Substitutions in a minibinder designed against a MoaD/ThiS family protein

The target is a MoaD/ThiS family protein from an unclassified Phenylobacterium.

Target sequence: MTSDSVDLAEPPRARAGAIARVLFFGRLADLFGRSMSVIIPAEGCAVSDLRIRIAATVEGGAEALGQPGVRVAVDQLMACGDPWVSPGQDVAFLPAFSGG

Starting binder sequence: PTALERRLNRFVRALRRAGHPEIAKQFFRYFLRYAAEIPDPRRARRAERAIARAARREGFDPRDFARMSEAELQRILSRFGIELQRIADAVRQ

The two are predicted to dock like this:
């Protein structure tokens, strides 16, 4: 034992987790509940990383969130691509709108 | 983003710019609650048009948000939420 308090934090900048609040709508709420809190890095993460963390909480979660029609919003704004999520922001997942 | 999503974003941004972030959060929740219950593409297009007409009828216009009181916006949003529910119900039939 070279140290009694091992630095297990990954350099660089692996801080204690911050929280993203995630909301679910439509059929996604049936599977995941209306909301959950997800620990994310202090600098944030891409929504794709967030999906992986959420998917692991429920059987069938990866399939449900991975469907091409699922939409995401960050802080009440609908987004496309793989947006960045910062600590303290709300993220919403919802089934495809058929109006596109 | 879809046309419906762009319309939602335009309203949210306008409400925030007008100093009504809590109204923007309420509007977002109402909109998504009902929009997520419209699974059919043809019905979604009809709903989008009906939603646009309802917003005009109720005076829920981004150009006017800056001069509206929060109480007035609350009342309009409540009436608009009723219309969103009626549109969603009609589409589900």
């Amino acid at each position: 034992m070279t140290s009694d308090s091992v630095d297990l934090a990954e350099p660089p900048r692996a801080r204690a987790g911050a929280i993203a609040r995630v909301l679910f709508f439509g059929r996604l709420a049936d599977l995941f509940g209306r909301s959950m809190s997800v620990i994310i890095p202090a600098e944030g993460c891409a929504v794709s990383d967030l999906r992986i963390r959420i998917a692991a909480t429920v059987e069938g979660g990866a399939e449900a969130l991975g469907q091409p029609g699922v939409r995401v919003a960050v802080d009440q704004l609908m987004a496309c691509g793989d947006p960045w999520v910062s600590p303290g922001q709300d993220v919403a997942f919802l089934p495809a709108f058929s109006g596109g | 983003p879809t046309a419906l999503e762009r319309r939602l974003n335009r309203f949210v941004r306008a409400l925030r710019r007008a100093g009504h972030p809590e109204i923007a959060k309420q509007f977002f929740r109402y909109f998504l609650r009902y929009a997520a219950e419209i699974p059919d593409p043809r019905r979604a297009r009809r709903a989008e048009r009906a939603i646009a007409r309802a917003a005009r009828r109720e005076g829920f216009d981004p150009r006017d948000f800056a001069r509206m009181s929060e109480a007035e916006l609350q009342r309009i949003l409540s009436r608009f939420g009723i219309e969103l529910q009626r549109i969603a119900d009609a589409v589900r039939q």

All structures and outcomes here are computed, with each design judged by a prediction model and not by an assay.

The first design, p.Ala36Ser, is about as likely to bind, by the model, as the starting binder. In the binder's second helix, Ala36 rests against target Phe25, and serine does the same. This spot appears to tolerate a hydroxyl on a small side chain. The starting binder remains the current lead.

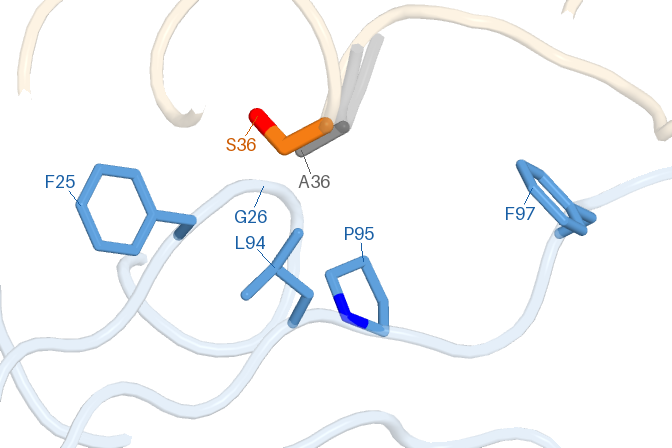
p.Ala36Ser near target Phe25, Leu94 and Pro95, with the old side chain in gray, the new one in orange and target residues in blue. Only one of the repeated predictions is pictured each time, with dashes for its possible hydrogen bonds; the text counts only contacts that most of the models share.

The substitution p.Leu32Tyr is expected to hurt. Leu32, also in helix 2, lies against target Phe25 and Leu94. Tyrosine keeps both and reaches target Met78, and new contacts form elsewhere, but binder Glu5 and Leu8 lose their packing on target Arg71 and Met78, respectively. The larger ring may crowd the first helix out of position, so leucine stays.

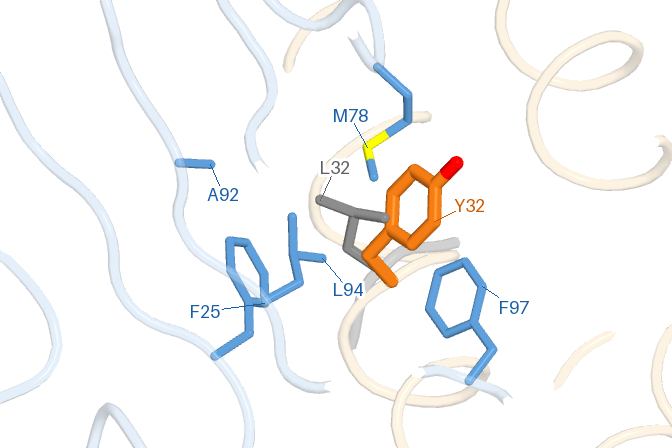
p.Leu32Tyr with target Phe25, Met78 and Leu94.

With p.Phe28Leu, the design is a far poorer predicted binder. Phe28 extends from helix 2 to target Ala73, Gln76 and Ala92, whereas the leucine variant cannot be placed reliably on the target. Two alanines leave room for a broad ring, which leucine probably cannot fill. Phenylalanine is kept.

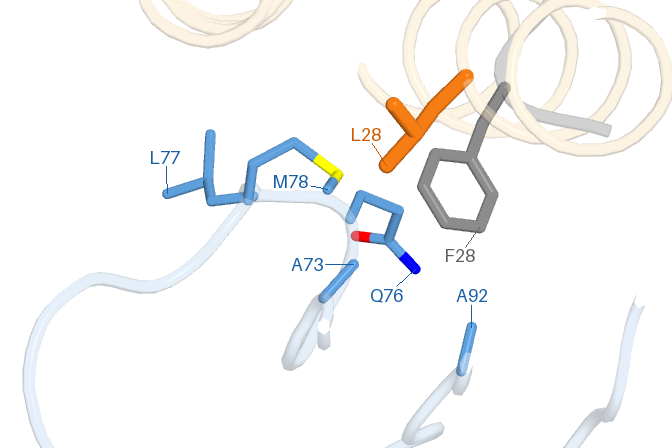
p.Phe28Leu with target Ala73, Gln76 and Ala92.

The design carrying p.Glu70Pro is more likely to bind, by the model, and becomes the current lead. Position 70, in helix 5, makes no lasting contact with the target as either residue. Elsewhere, binder Thr2 gains contact with target Phe97, Arg29 with target Leu23 and Leu32 with target Met78, while Glu5 loses its packing on target Arg71. Proline restricts the backbone and may subtly adjust the fold, so the benefit is presumably indirect.

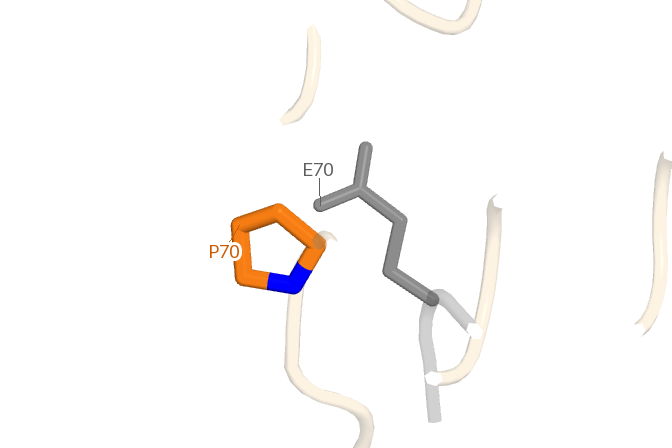
p.Glu70Pro, with no target residue near enough to be drawn.

Adding p.Lys25Arg leaves predicted binding essentially unchanged. Lys25 in helix 2 only grazes target Gln76, and arginine lies against it more fully while keeping the positive charge. The closer contact brings no evident benefit and is not carried forward.

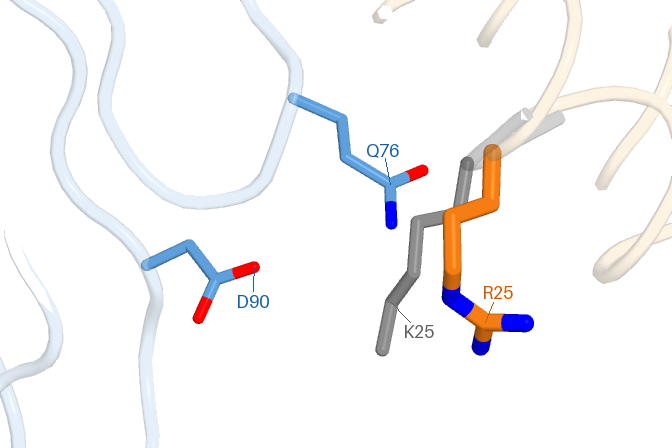
p.Lys25Arg with target Gln76 and Asp90.

The substitution p.Asn9Leu is expected to hurt badly. From helix 1, Asn9 contacts target Leu77 and Met78 and hydrogen-bonds to the Met78 backbone. With leucine, the model finds no dependable binding arrangement. Although the neighboring target side chains are hydrophobic, the backbone probably needs a polar partner, which leucine cannot supply. Asparagine stays.

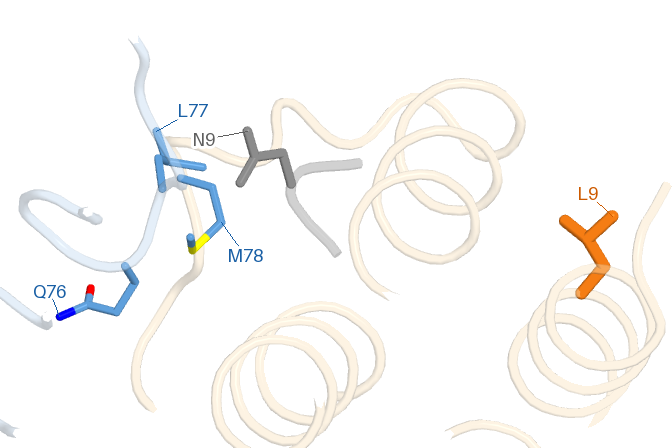
p.Asn9Leu laid onto the earlier design's pose, with target Gln76, Leu77 and Met78.

The p.Asp40Glu design is a poorer predicted binder than the current lead and is set aside. Both acidic residues, in the loop before helix 3, merely brush target Phe97. Binder Arg29 loses its contact with target Leu23, but the local contacts do not explain the result. The shorter aspartate may suit the loop's shape better.

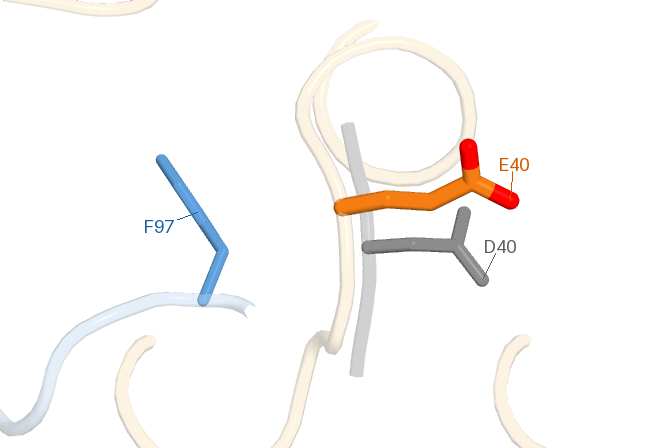
p.Asp40Glu beside target Phe97.

By the model, p.Val12Leu makes the design much less likely to bind. Val12 in helix 1 fits against target Gln76 and Leu77. Leucine retains only Leu77, and a new hydrogen bond between binder Lys25 and target Gln76, involving the backbone, does not compensate. The longer side chain seems to fit this loop poorly, and valine is retained.

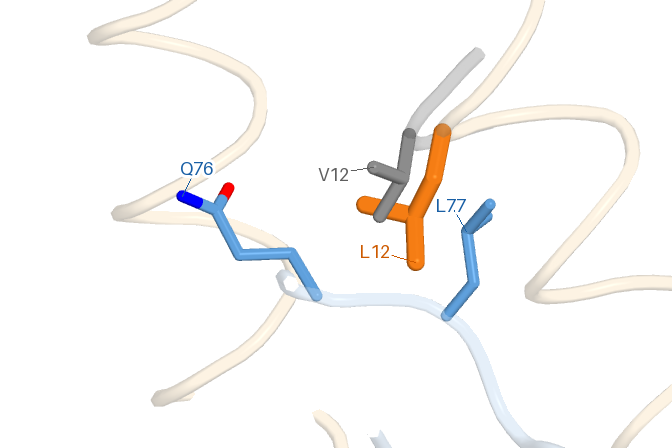
p.Val12Leu with target Gln76 and Leu77.

A large predicted loss follows p.Ile38Tyr, which is discarded. Isoleucine and tyrosine alike have only marginal contact with target Phe97 from the loop after helix 2, so the contacts offer no explanation. A bulky ring could disturb the binder's own packing.

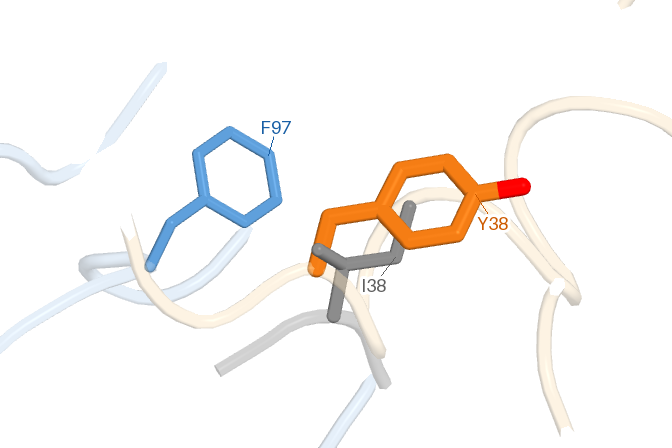
p.Ile38Tyr beside target Phe97.

Tried again, now alongside Pro70, p.Phe28Leu is expected to hurt. Leucine keeps target Gln76 but no longer reaches Ala73 or Ala92. Binder Leu32 also loses target Met78, while Ala36 gains target Pro95. The penalty is milder than before, but both results suggest that the ring fills space that leucine leaves empty. Phe28 again stays.

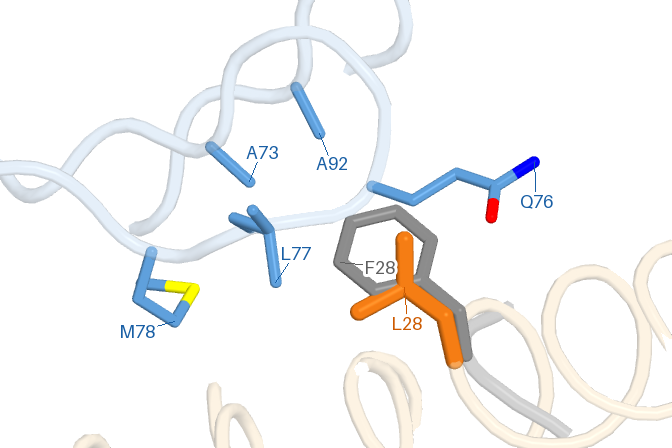
p.Phe28Leu in the Pro70 design, with target Ala73, Gln76 and Ala92.

The p.Lys25Tyr design is neither a better nor a poorer predicted binder. Like arginine, tyrosine turns a glancing contact with target Gln76 into fuller packing. Since charged and aromatic residues fare alike, this position probably contributes little, and the current lead keeps lysine.

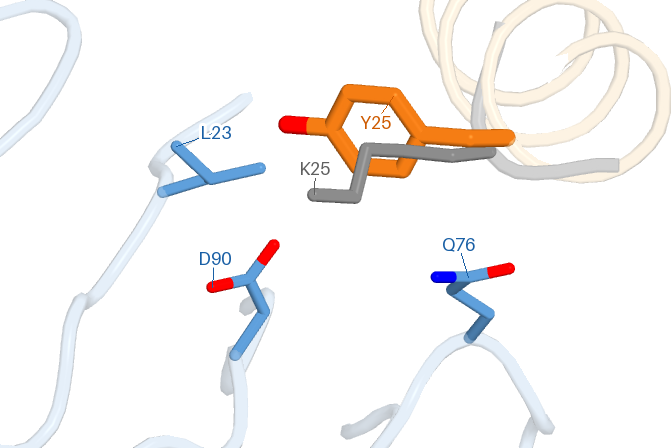
p.Lys25Tyr with target Leu23, Gln76 and Asp90.

No appreciable effect is expected from p.Arg13Lys. Either residue reaches from helix 1 to lie against target Leu77, plausibly through the hydrocarbon stem that both possess. The current lead is unchanged.

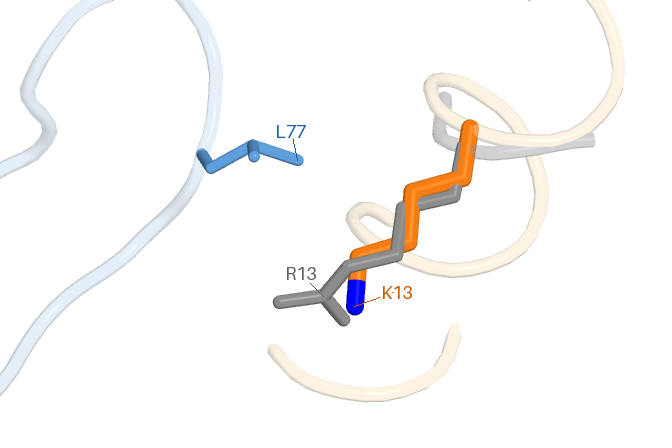
p.Arg13Lys beside target Leu77.

With p.Arg33Leu, binding is much less likely, by the model. Arg33 in helix 2 lies against target Phe25, which leucine hardly reaches, and binder Leu32 loses its contact with target Met78. Arginine's length, and perhaps the attraction between its charge and the aromatic ring, may matter more here than hydrophobicity. Arginine is kept.

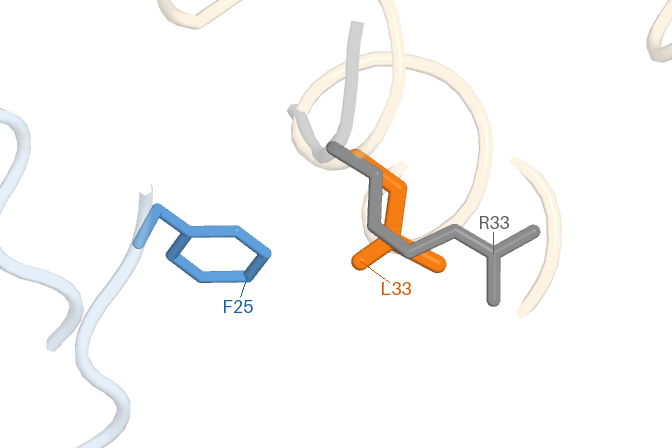
p.Arg33Leu beside target Phe25.

The p.Arg16Met design is about as good a predicted binder as the current lead, which it does not replace. Arg16 in helix 1 forms a salt bridge with target Asp75 and a hydrogen bond to its backbone. Methionine gives up both and just brushes target Gln76. These polar contacts thus seem dispensable, possibly because water competes for them.

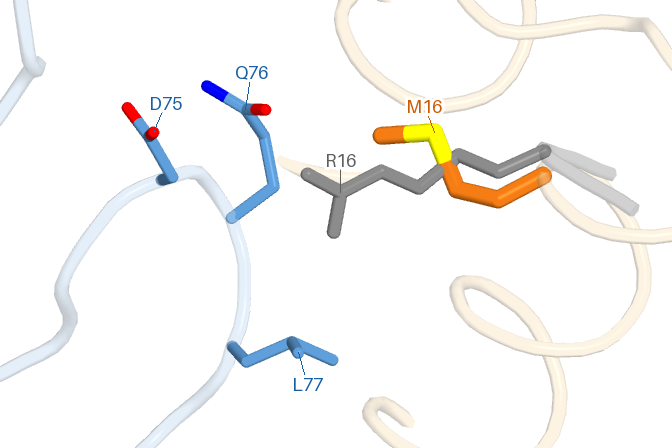
p.Arg16Met with target Asp75, Gln76 and Leu77.

The substitution p.Pro41Arg is expected to help, and it joins Pro70 in the current lead. At the start of helix 3, proline and arginine each pack against target Phe97, and binder Ala36 now also contacts target Leu94. Arginine may lie more favorably along the ring, or removing proline may let the neighboring backbone settle; the contacts do not distinguish the two.

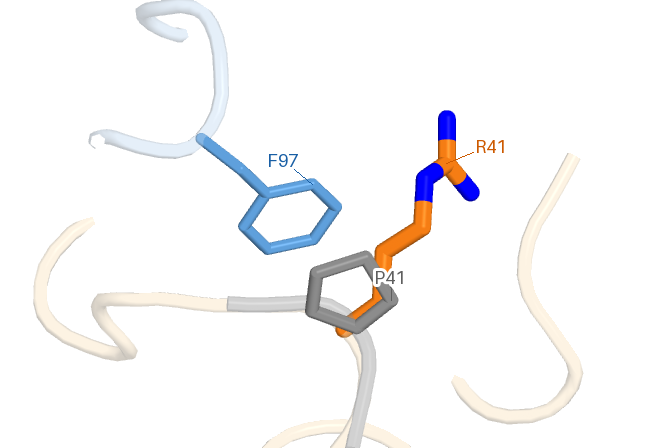
p.Pro41Arg beside target Phe97.

Introducing p.Val12Thr gives a far poorer predicted binder, so valine stays. Threonine has nearly the same shape and still contacts target Gln76 and Leu77, although binder Phe28 loses target Ala92. Placing a hydroxyl against Leu77 is probably costly. Together with the leucine result, this suggests that position 12 must be both compact and nonpolar.

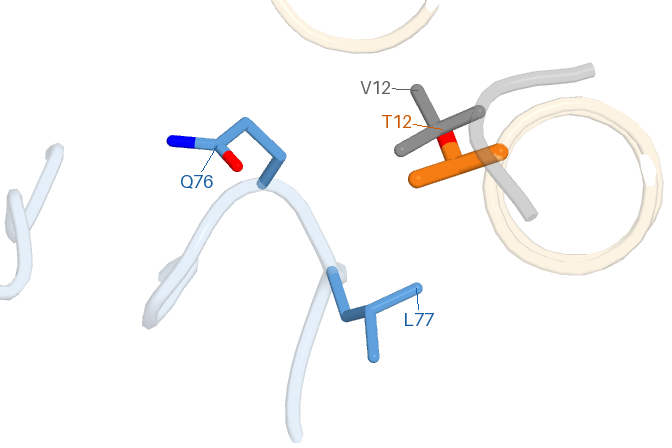
p.Val12Thr with target Gln76 and Leu77.

For p.Arg29Leu, the model finds binding about as likely as before, and the substitution is not adopted. Arg29 in helix 2 packs on target Leu23 and forms a salt bridge with target Asp90, whereas leucine only skims target Leu23 and Phe25. Binder Val12 also loses target Gln76, and Phe28 loses target Ala92. The salt bridge appears unnecessary, and those two lost contacts alone are unlikely to explain the earlier penalties at position 12.

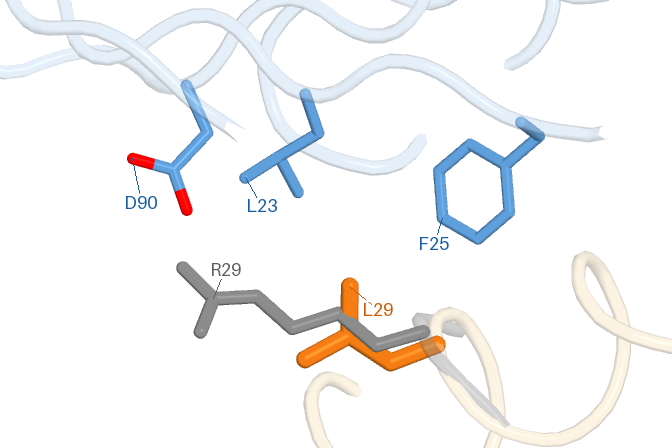
p.Arg29Leu with target Leu23, Phe25 and Asp90.

The best design overall is p.Pro41Arg + p.Glu70Pro, a far better predicted binder than the starting design, with a confidently modelled interface.

Final binder sequence: PTALERRLNRFVRALRRAGHPEIAKQFFRYFLRYAAEIPDRRRARRAERAIARAARREGFDPRDFARMSPAELQRILSRFGIELQRIADAVRQ

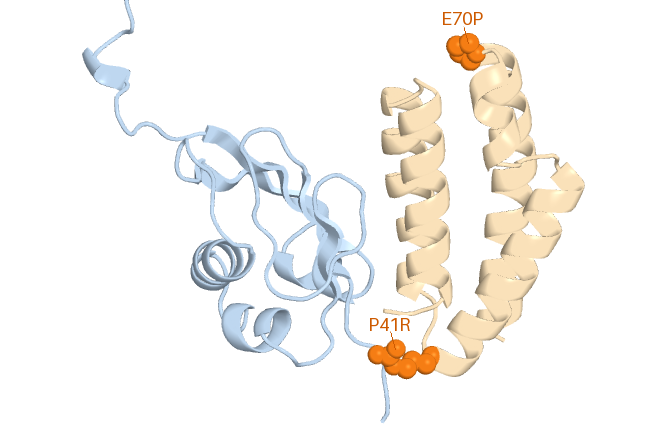
The final complex, with the target in pale blue, the binder in pale orange and the side chains that differ from the start as orange spheres.

For this target, the predictions favor two binder helices with closely fitted side chains. In helix 1, they favor Asn9, which hydrogen-bonds to the backbone of target Met78, and a compact, nonpolar Val12 against target Gln76 and Leu77. In helix 2, they favor an aromatic Phe28 over target Ala73 and Ala92, a medium-sized aliphatic Leu32 on target Phe25 and Leu94, and a long Arg33 on target Phe25. Beyond these helices, they prefer Arg41 beside target Phe97 and Pro70 away from the interface.

Binder positions 13, 16, 25, 29 and 36 tolerate the substitutions tried, even those that remove salt bridges to target Asp75 or Asp90. The predictions disfavor leucine in place of Asn9, Phe28 or Arg33, added length or polarity at position 12, tyrosine at position 32, and enlargement of the binder's loop residues Ile38 and Asp40.